Engineer: The target is a bacterial methylmalonyl-CoA epimerase: MFGRIDHIGVAVEDIDAAIELYRDGFGMELAHRETVESQGVEAVLLDVGDGHVELLAPLGPDTPVGKYLAKNGTGLHHVAYAVDDIDSALEKIAAAGIQLIDSEPRVGIRDSRVAFLHPRSTGGVLTEIVEPAGGH

The starting design is an 88-residue minibinder: SRPMTKQDEEIREKLFAYFEELLKENGLSKWDYAFWAYITENNNLTVKAFDDYMKEIIKVTLRYGSDYEDYKKAFKEKFEEYLRRLRQ

Backbone model:
């Protein structure tokens, strides 16, 4: 079902300071930077092997990531697993009794298709399923 | 897409305050919800509310030129739909 860990998401207050730490401090290459207006978030991907660290900074304090930061502070936000066919994966996941946040995929960064699983059913870890763009 | 105008920003601010009132009136904590507004590719102001797991629970898009009272009415209707789903 899952091909790899696609990324971990890290919620941060200051995206440029976080880029400095990961790119300049840890030596990770910046692969992508995108503002997702519809979610009120700026996302940065840094390469780590065949996966990524995804830095998430809110565009405002009342956005989803802004509220997360207010409650939890900076830190690990979610894990994402890559799949070849997200529709088939979601059917299998739902059939296994795992609670979905998203019953249908939505558009993610780099034109991916994504869906979140409810942490109540995943052992307390906000979990994303991602089908990367350019998909076969 | 077009930039947000002062009117768009006022609608967002007033509607955010109204959303917090609706939550309070219905025994819901504002700390369990998120809110955002942005201009779509079709140049319309879209307003969204989210639950604590980033799920969109309300989405209102009206034509350019709609005022706060138009958004308030549409938002309230979507909020009442959300409440019905929540109470099931």
């Amino acid at each position: 079902m899952f091909g790899r860990i696609d990324h971990i998401g890290v919620a941060v207050e200051d995206i440029d300071a976080a880029i400095e730490l990961y790119r300049d401090g840890f030596g990770m290459e910046l692969a992508h930077r995108e503002t997702v207006e519809s979610q009120g978030v700026e996302a940065v991907l840094l390469d780590v092997g065949d996966g990524h660290v995804e830095l998430l900074a809110p565009l405002g304090p009342d956005t989803p990531v802004g509220k997360y930061l207010a409650k939890n502070g900076t830190g690990l936000h979610h894990v994402a697993y890559a799949v070849d066919d997200i529709d088939s994966a979601l059917e299998k996941i739902a059939a296994a009794g795992i609670q979905l946040i998203d019953s249908e995929p939505r558009v993610g960064i780099r034109d991916s298709r994504v869906a979140f699983l409810h942490p109540r059913s995943t052992g307390g870890v906000l979990t994303e399923i991602v089908e990367p763009a350019g998909g076969h | 897409s077009r930039p947000m105008t002062k009117q768009d920003e006022e609608i967002r601010e007033k509607l955010f305050a109204y959303f917090e009132e609706l939550l309070k009136e219905n025994g819901l904590s504002k700390w369990d919800y998120a809110f955002w507004a942005y201009i779509t590719e079709n140049n319309n102001l879209t307003v969204k509310a989210f639950d604590d797991y980033m799920k969109e629970i309300i989405k209102v898009t009206l034509r350019y030129g709609s005022d706060y009272e138009d958004y308030k009415k549409a938002f309230k209707e979507k909020f009442e739909e959300y409440l019905r789903r929540l109470r099931q």

Where do they meet?

Analyst: All structures and binding outcomes here are computed rather than measured. The binder's first strand lies against target loops carrying Glu37, Ser38, Asp62 and Thr63, beside the target's helical Pro64. The binder loop before that strand faces target Lys67 and Lys71, while a later loop reaches toward target His77, Ile101, Phe116, His118 and Pro119.

Engineer: Suppose we introduce Lys30Glu into the binder. What happens to binding?

Analyst: Predicted binding increases greatly, and this mutant becomes the incumbent, the design that subsequent replacements build on and are compared with. Either residue at this loop position makes a backbone hydrogen bond with target Lys67, so that contact doesn't explain the gain. Plausibly, a more negative loop suits the target's nearby lysines.

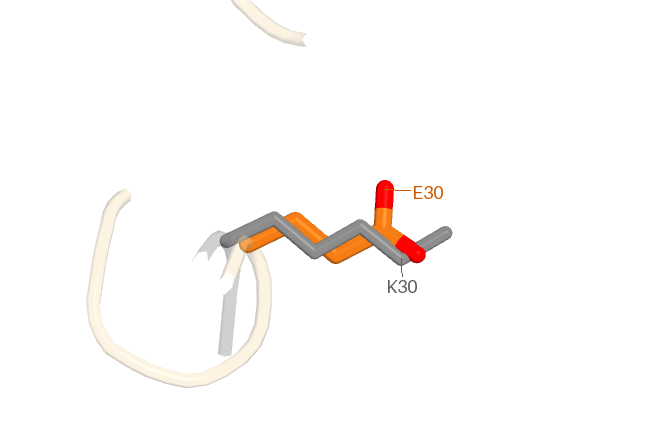
Lys30Glu, with the old side chain gray and the new one orange; target residues, blue in close-ups, are too distant to appear here. Only one of the repeated predictions is pictured each time, with dashes for its possible hydrogen bonds; some don't hold up in repeat predictions, and the text doesn't count them.

Engineer: Does Tyr33Gln sacrifice binding strength?

Analyst: Yes, a great deal of predicted strength is sacrificed. Tyr33, in the same loop, has a backbone hydrogen bond with target Lys67, whereas the mutant cannot be placed reliably on the target. Glutamine could make the same backbone bond, so the cause is unclear.

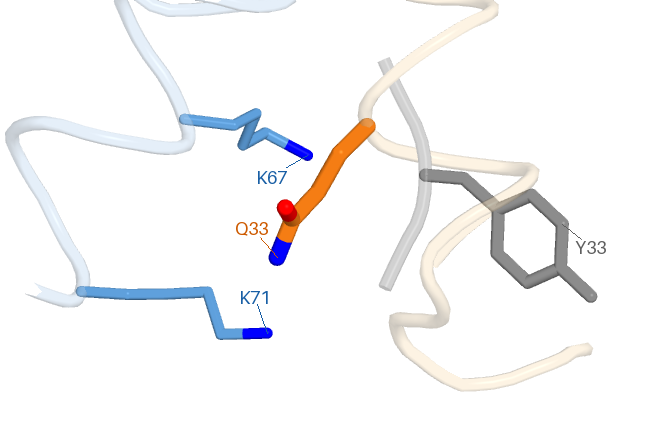
Tyr33Gln, overlaid on the incumbent's pose, with target Lys67 and Lys71.

Engineer: Would you expect Trp31Lys with Tyr53Phe to help this binder engage the target?

Analyst: No, the pair is expected to hinder engagement severely. In the incumbent's loops, Trp31 rests against target Ala70, and Tyr53 against target Ile101, His118 and Pro119. The mutant has no dependable bound arrangement. Adding positive charge near the target's lysines could hurt, as could removing the tyrosine hydroxyl, but the effects cannot be separated.

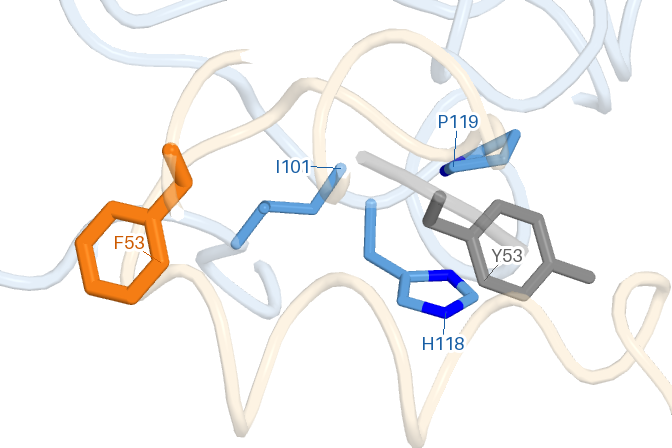
Tyr53Phe, overlaid on the incumbent's pose, with target Ile101, His118 and Pro119.

Engineer: Is binding lower or higher after Tyr38Ile?

Analyst: Much lower, by prediction. Tyr38, on the binder's first strand, lies against target Glu37 and Ser38, while isoleucine reaches only Glu37. A shorter, branched side chain probably covers this target loop less well than a broad ring does.

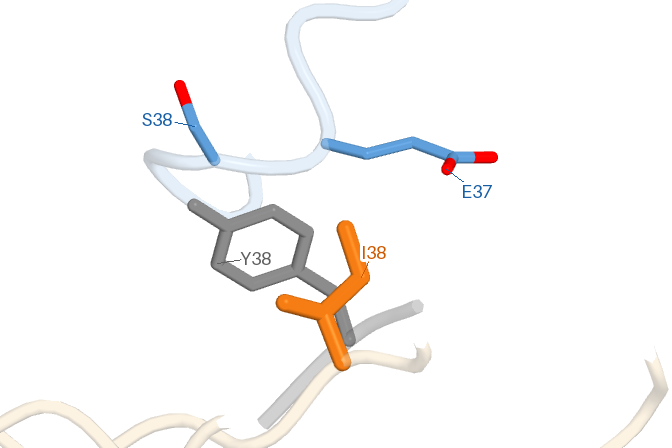
Tyr38Ile beside target Glu37 and Ser38.

Engineer: Tighter or looser binding after Trp31Asp?

Analyst: Tighter, as modelled, so the incumbent now carries Asp31 along with Glu30. Tryptophan's contact with target Ala70 gives way to a backbone hydrogen bond with target Lys71. A small, acidic side chain may help the loop settle beside that positively charged stretch of helix.

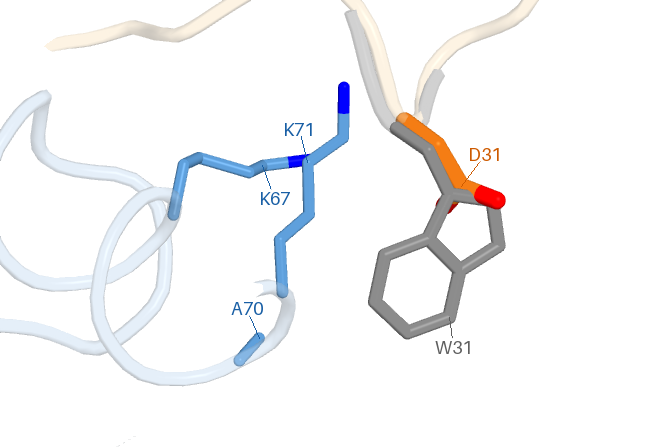
Trp31Asp with target Lys67, Ala70 and Lys71.

Engineer: Evaluate the effect of Phe16Leu together with Glu30Lys on affinity.

Analyst: Computed affinity increases, giving an incumbent with Leu16, Asp31 and the original Lys30. Leucine, in the binder's first helix, touches target Asp62 as phenylalanine does, and position 30 keeps its backbone bond with target Lys67. Binder Glu20 also comes near target Asp62, normally an unfavorable meeting of like charges. The smaller leucine may fit more comfortably, but this pair alone cannot assign the credit.

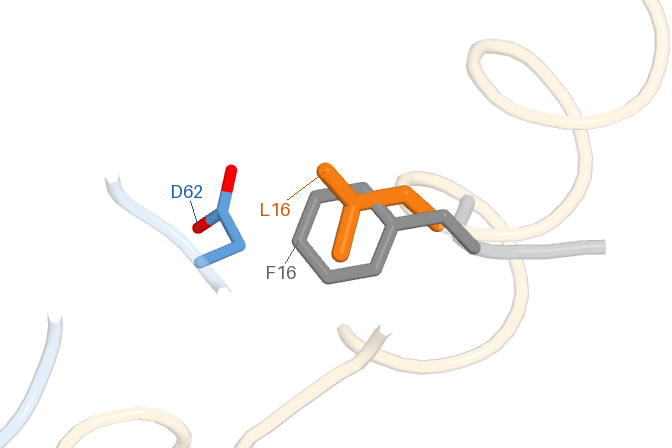
Phe16Leu next to target Asp62.

Engineer: Say we introduce Ala34Thr. What happens to binding?

Analyst: Predicted binding decreases sharply. Ala34, on the first strand, nestles against target Thr63 and Pro64, and with threonine the binder's placement becomes uncertain. My inference is that a space suited to a methyl group cannot take a larger, branched side chain.

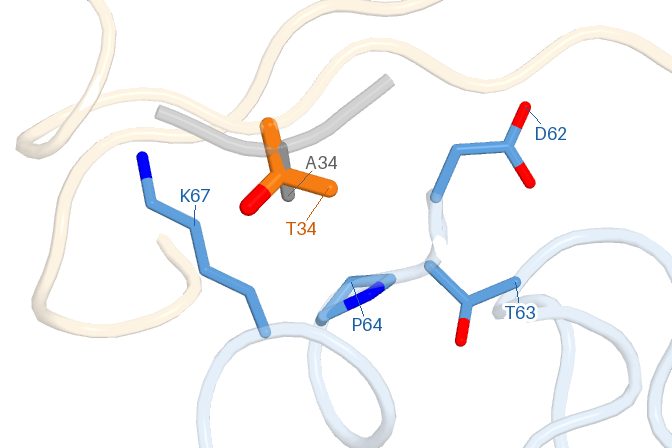
Ala34Thr among target Asp62, Thr63, Pro64 and Lys67.

Engineer: Does Tyr38Met cost binding strength?

Analyst: Yes, it costs predicted strength. Methionine still meets target Glu37 and Ser38, as tyrosine does, so simply reaching them is not enough. Taken with the isoleucine mutant, this suggests that tyrosine's flat ring or its hydroxyl supplies something these nonaromatic side chains lack.

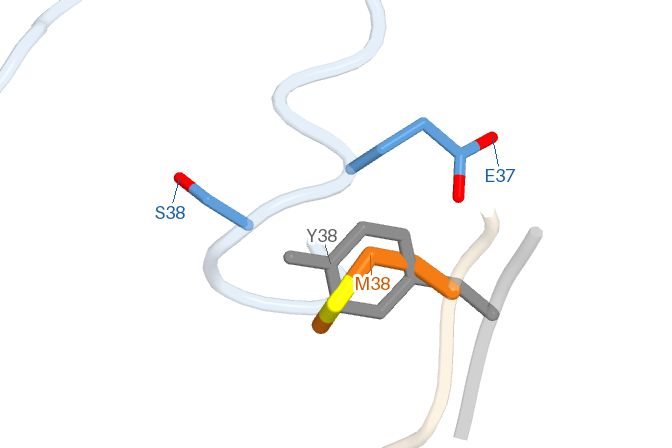
Tyr38Met beside target Glu37 and Ser38.

Engineer: Would you expect Lys48Arg with Met54Arg to help engagement?

Analyst: No, the prediction is that they hinder it greatly. On the binder's second strand, Arg48 preserves lysine's hydrogen bond to the backbone of target Ser38. In the following loop, Met54 lies against target His77 and Phe116, whereas Arg54 meets Pro64 and His77. Trading a nonpolar contact with Phe116 for a charged group in a partly hydrophobic spot is a plausible cause, though neither replacement is isolated.

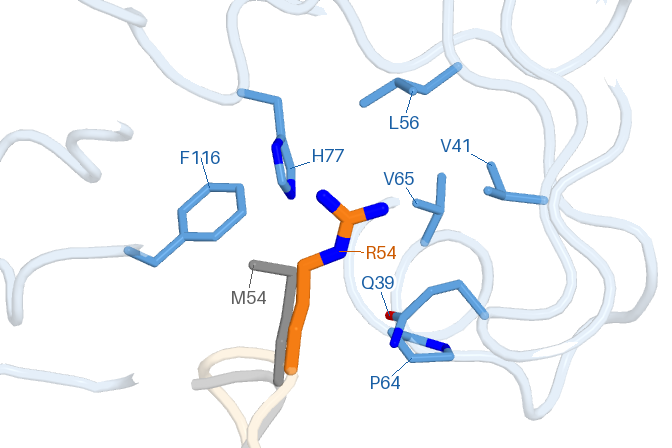
Met54Arg with surrounding target residues, including Pro64, His77 and Phe116.

Engineer: Is binding lower or higher after Asp32Glu?

Analyst: Neither; it is predicted to be essentially the same, and the incumbent keeps Asp32. Both acids form a salt bridge from this loop to target Lys71, so the extra length seems tolerable. Binder Asp31 loses its backbone hydrogen bond with that lysine, at no evident net cost.

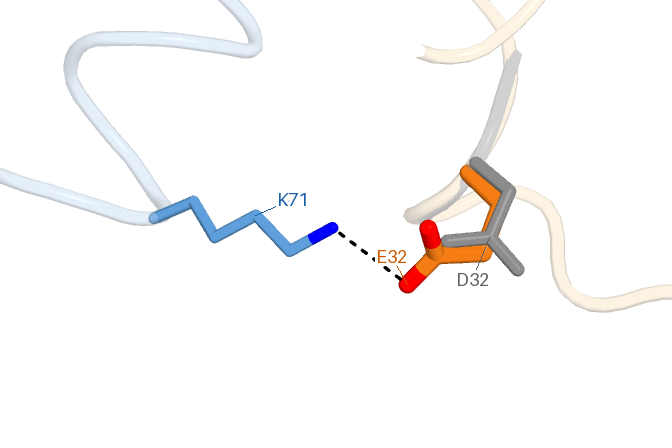
Asp32Glu facing target Lys71.

Engineer: Tighter or looser after Ala34Gly?

Analyst: Looser, as modelled. Alanine's snug fit against target Thr63 and Pro64 becomes a glancing approach to Asp62, Thr63 and Lys67. Binder Lys55 gains contact with target Ile101, but that does not make up the difference. Removing the methyl probably leaves a gap, and glycine may also make the strand more flexible.

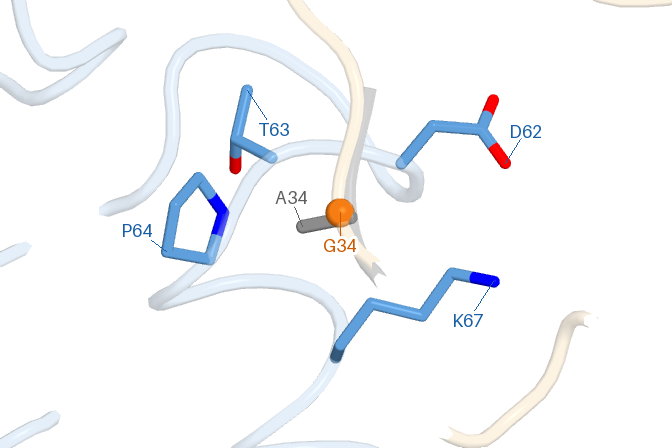
Ala34Gly among target Asp62, Thr63, Pro64 and Lys67.

Engineer: Evaluate the effect of Lys55Tyr on affinity.

Analyst: Computed affinity decreases steeply. In the incumbent, this loop lysine only grazes target Ile101, and the tyrosine mutant has no trustworthy position on the target. So faint a contact does not explain so large a loss, although the ring's bulk or the missing charge might unsettle the loop.

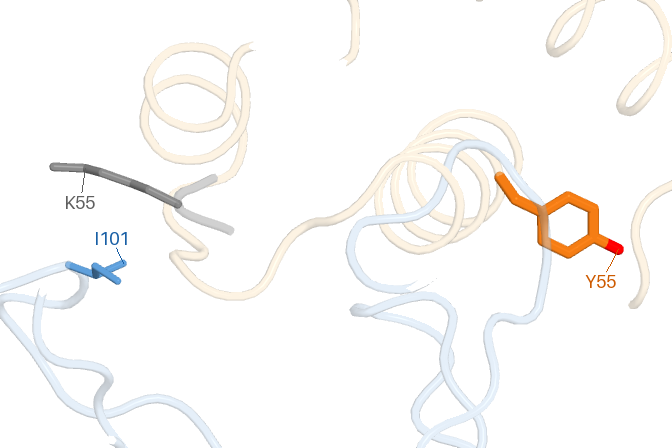
Lys55Tyr, overlaid on the incumbent's pose, with target Ile101.

Engineer: If we introduce Lys30Gln, what happens to binding?

Analyst: Predicted binding stays put, and Lys30 remains. Glutamine keeps the backbone hydrogen bond with target Lys67. A bond made through the main chain can survive a change of side chain, which may explain the tolerance.

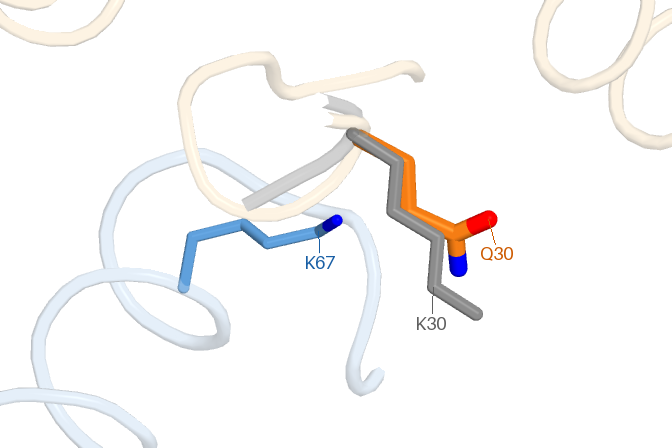
Lys30Gln near target Lys67.

Engineer: Does Lys30Glu sacrifice strength in the present incumbent?

Analyst: No, predicted strength is preserved, and the incumbent stands. The backbone bond with target Lys67 persists, and binder Lys55 settles against target Ile101. The same replacement gives a large gain in the starting design, so context matters: perhaps Asp31 now supplies the negative charge the loop needs. With lysine and glutamate about equal here, Phe16Leu is also the likely source of the gain when it accompanies Glu30Lys.

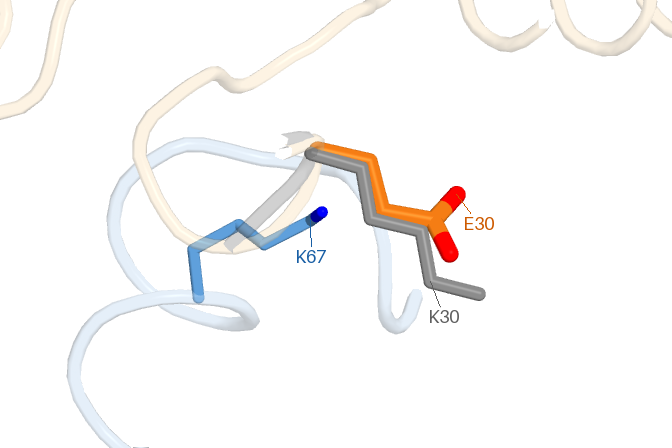
Lys30Glu near target Lys67.

Engineer: Would you expect Tyr33Asn with Lys48Leu to help?

Analyst: No, modelled engagement seems unaffected, and neither is carried forward. Asn33 retains the backbone bond with target Lys67. Leu48 leans against target Ser38 in place of lysine's hydrogen bond, and binder Phe50 picks up contact with target Gln39. The replacements could offset each other, but in this setting position 33 needs no ring. The contacts don't reveal why glutamine fares so differently there.

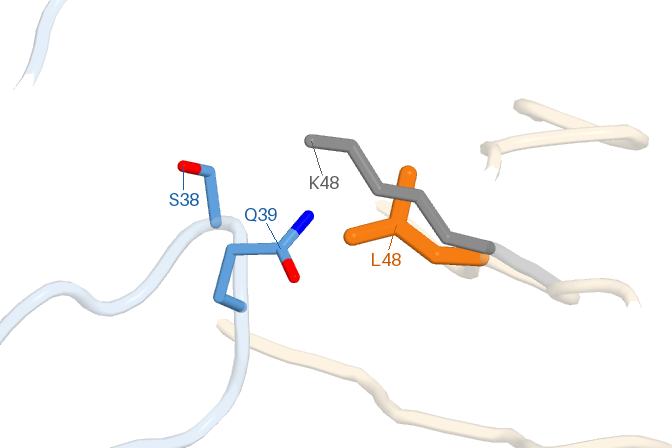
Lys48Leu with target Ser38 and Gln39.

Engineer: Is binding lower or higher after Asp31Trp plus Ala34Val?

Analyst: Far lower, by prediction. The incumbent has Asp31's backbone bond with target Lys71 and Ala34's fit against target Thr63 and Pro64, while the mutant yields no credible bound structure. Tryptophan undoes an earlier gain, and valine is branched like threonine and may crowd the site. Either or both could be responsible.

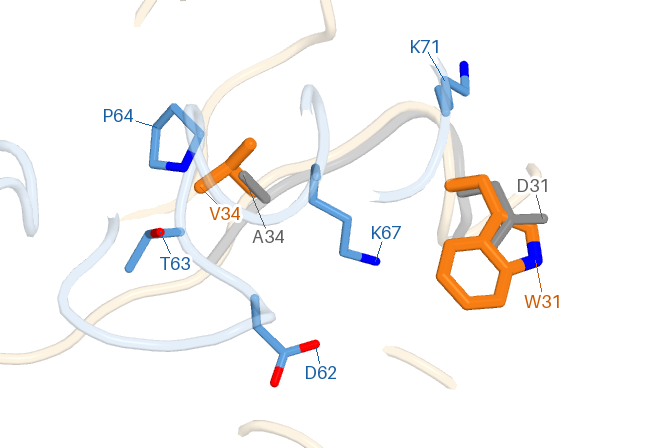
Ala34Val and Asp31Trp, overlaid on the incumbent's pose, with target Asp62, Thr63, Pro64, Lys67 and Lys71.

Engineer: Tighter or looser after Phe50Trp?

Analyst: Tighter, as modelled, and Trp50 joins the incumbent. Both side chains extend from the second strand to rest on target Pro64. Aromatic faces pair well with proline rings, and the larger indole may cover this one more fully, even though the contact partner is unchanged.

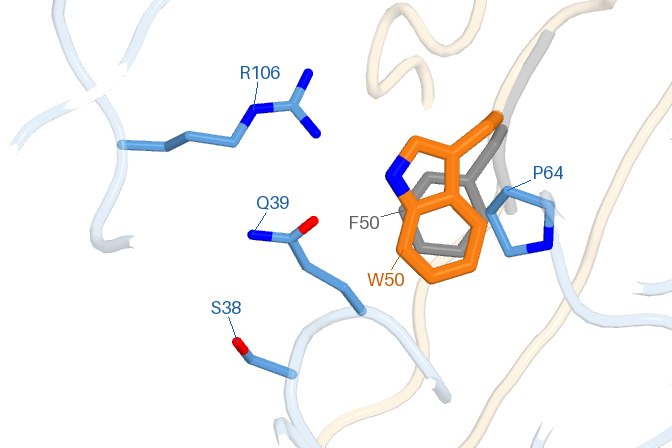
Phe50Trp with target Ser38, Gln39, Pro64 and Arg106.

Engineer: Evaluate the effect of Asp31Gln on affinity.

Analyst: Computed affinity decreases greatly. Aspartate has its backbone hydrogen bond with target Lys71, but with glutamine the docking is too uncertain to describe. Glutamine is longer and uncharged, which supports the inference that a short acid suits this position near the target's lysines.

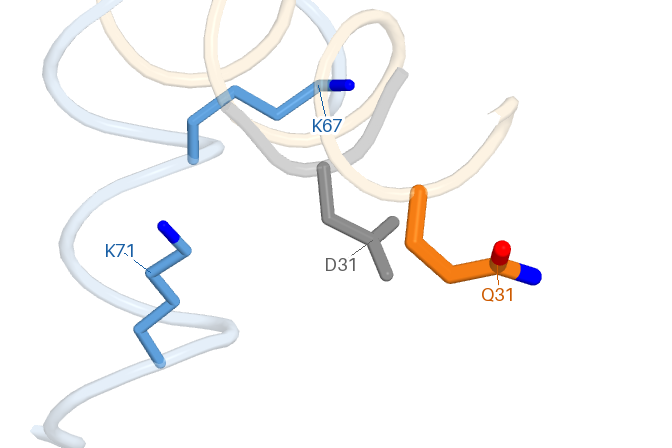
Asp31Gln, overlaid on the incumbent's pose, with target Lys67 and Lys71.

Engineer: Which design ranks best overall?

Analyst: The incumbent carrying Phe16Leu, Trp31Asp and Phe50Trp: SRPMTKQDEEIREKLLAYFEELLKENGLSKDDYAFWAYITENNNLTVKAWDDYMKEIIKVTLRYGSDYEDYKKAFKEKFEEYLRRLRQ

Its predicted binding is far better than the starting design's, and its interface is modelled with confidence.

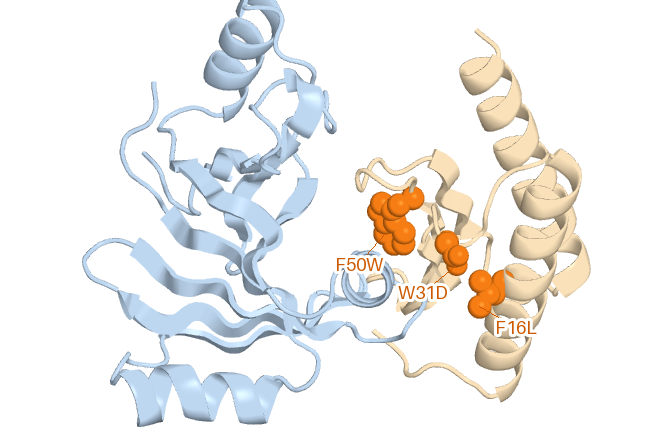
The whole final complex, with the target pale blue, the binder pale orange, and binder Leu16, Asp31 and Trp50 as orange spheres.

Engineer: What does this target want from a binder?

Analyst: The predictions favor an acidic loop facing target Lys67 and Lys71, with aspartate at binder position 31 and either acid at 32. With Asp31 and Leu16 present, position 30 accepts lysine, glutamine or glutamate. Around target Pro64, they favor alanine at binder position 34 and tryptophan at 50. Tyrosine is preferred at 38, against target Glu37 and Ser38, and probably leucine at 16, beside target Asp62.

Binder Phe35 pairs its backbone with that of target Asp62, Trp36 hydrogen-bonds to the backbone of target Glu37, and Asp52 forms a salt bridge with target Lys71, though no mutant tests these positions. In the best design, binder Tyr53 covers target His118 and Pro119, Met54 meets target His77 and Phe116, and Lys55 bonds to the backbone of target Ile101.

The predictions argue against enlarging or removing the binder's methyl at 34, against isoleucine or methionine at 38, against glutamine at 31 or 33, and against tyrosine at 55. Positive charge at 31 or 54 also looks unfavorable, although that evidence comes only from paired replacements.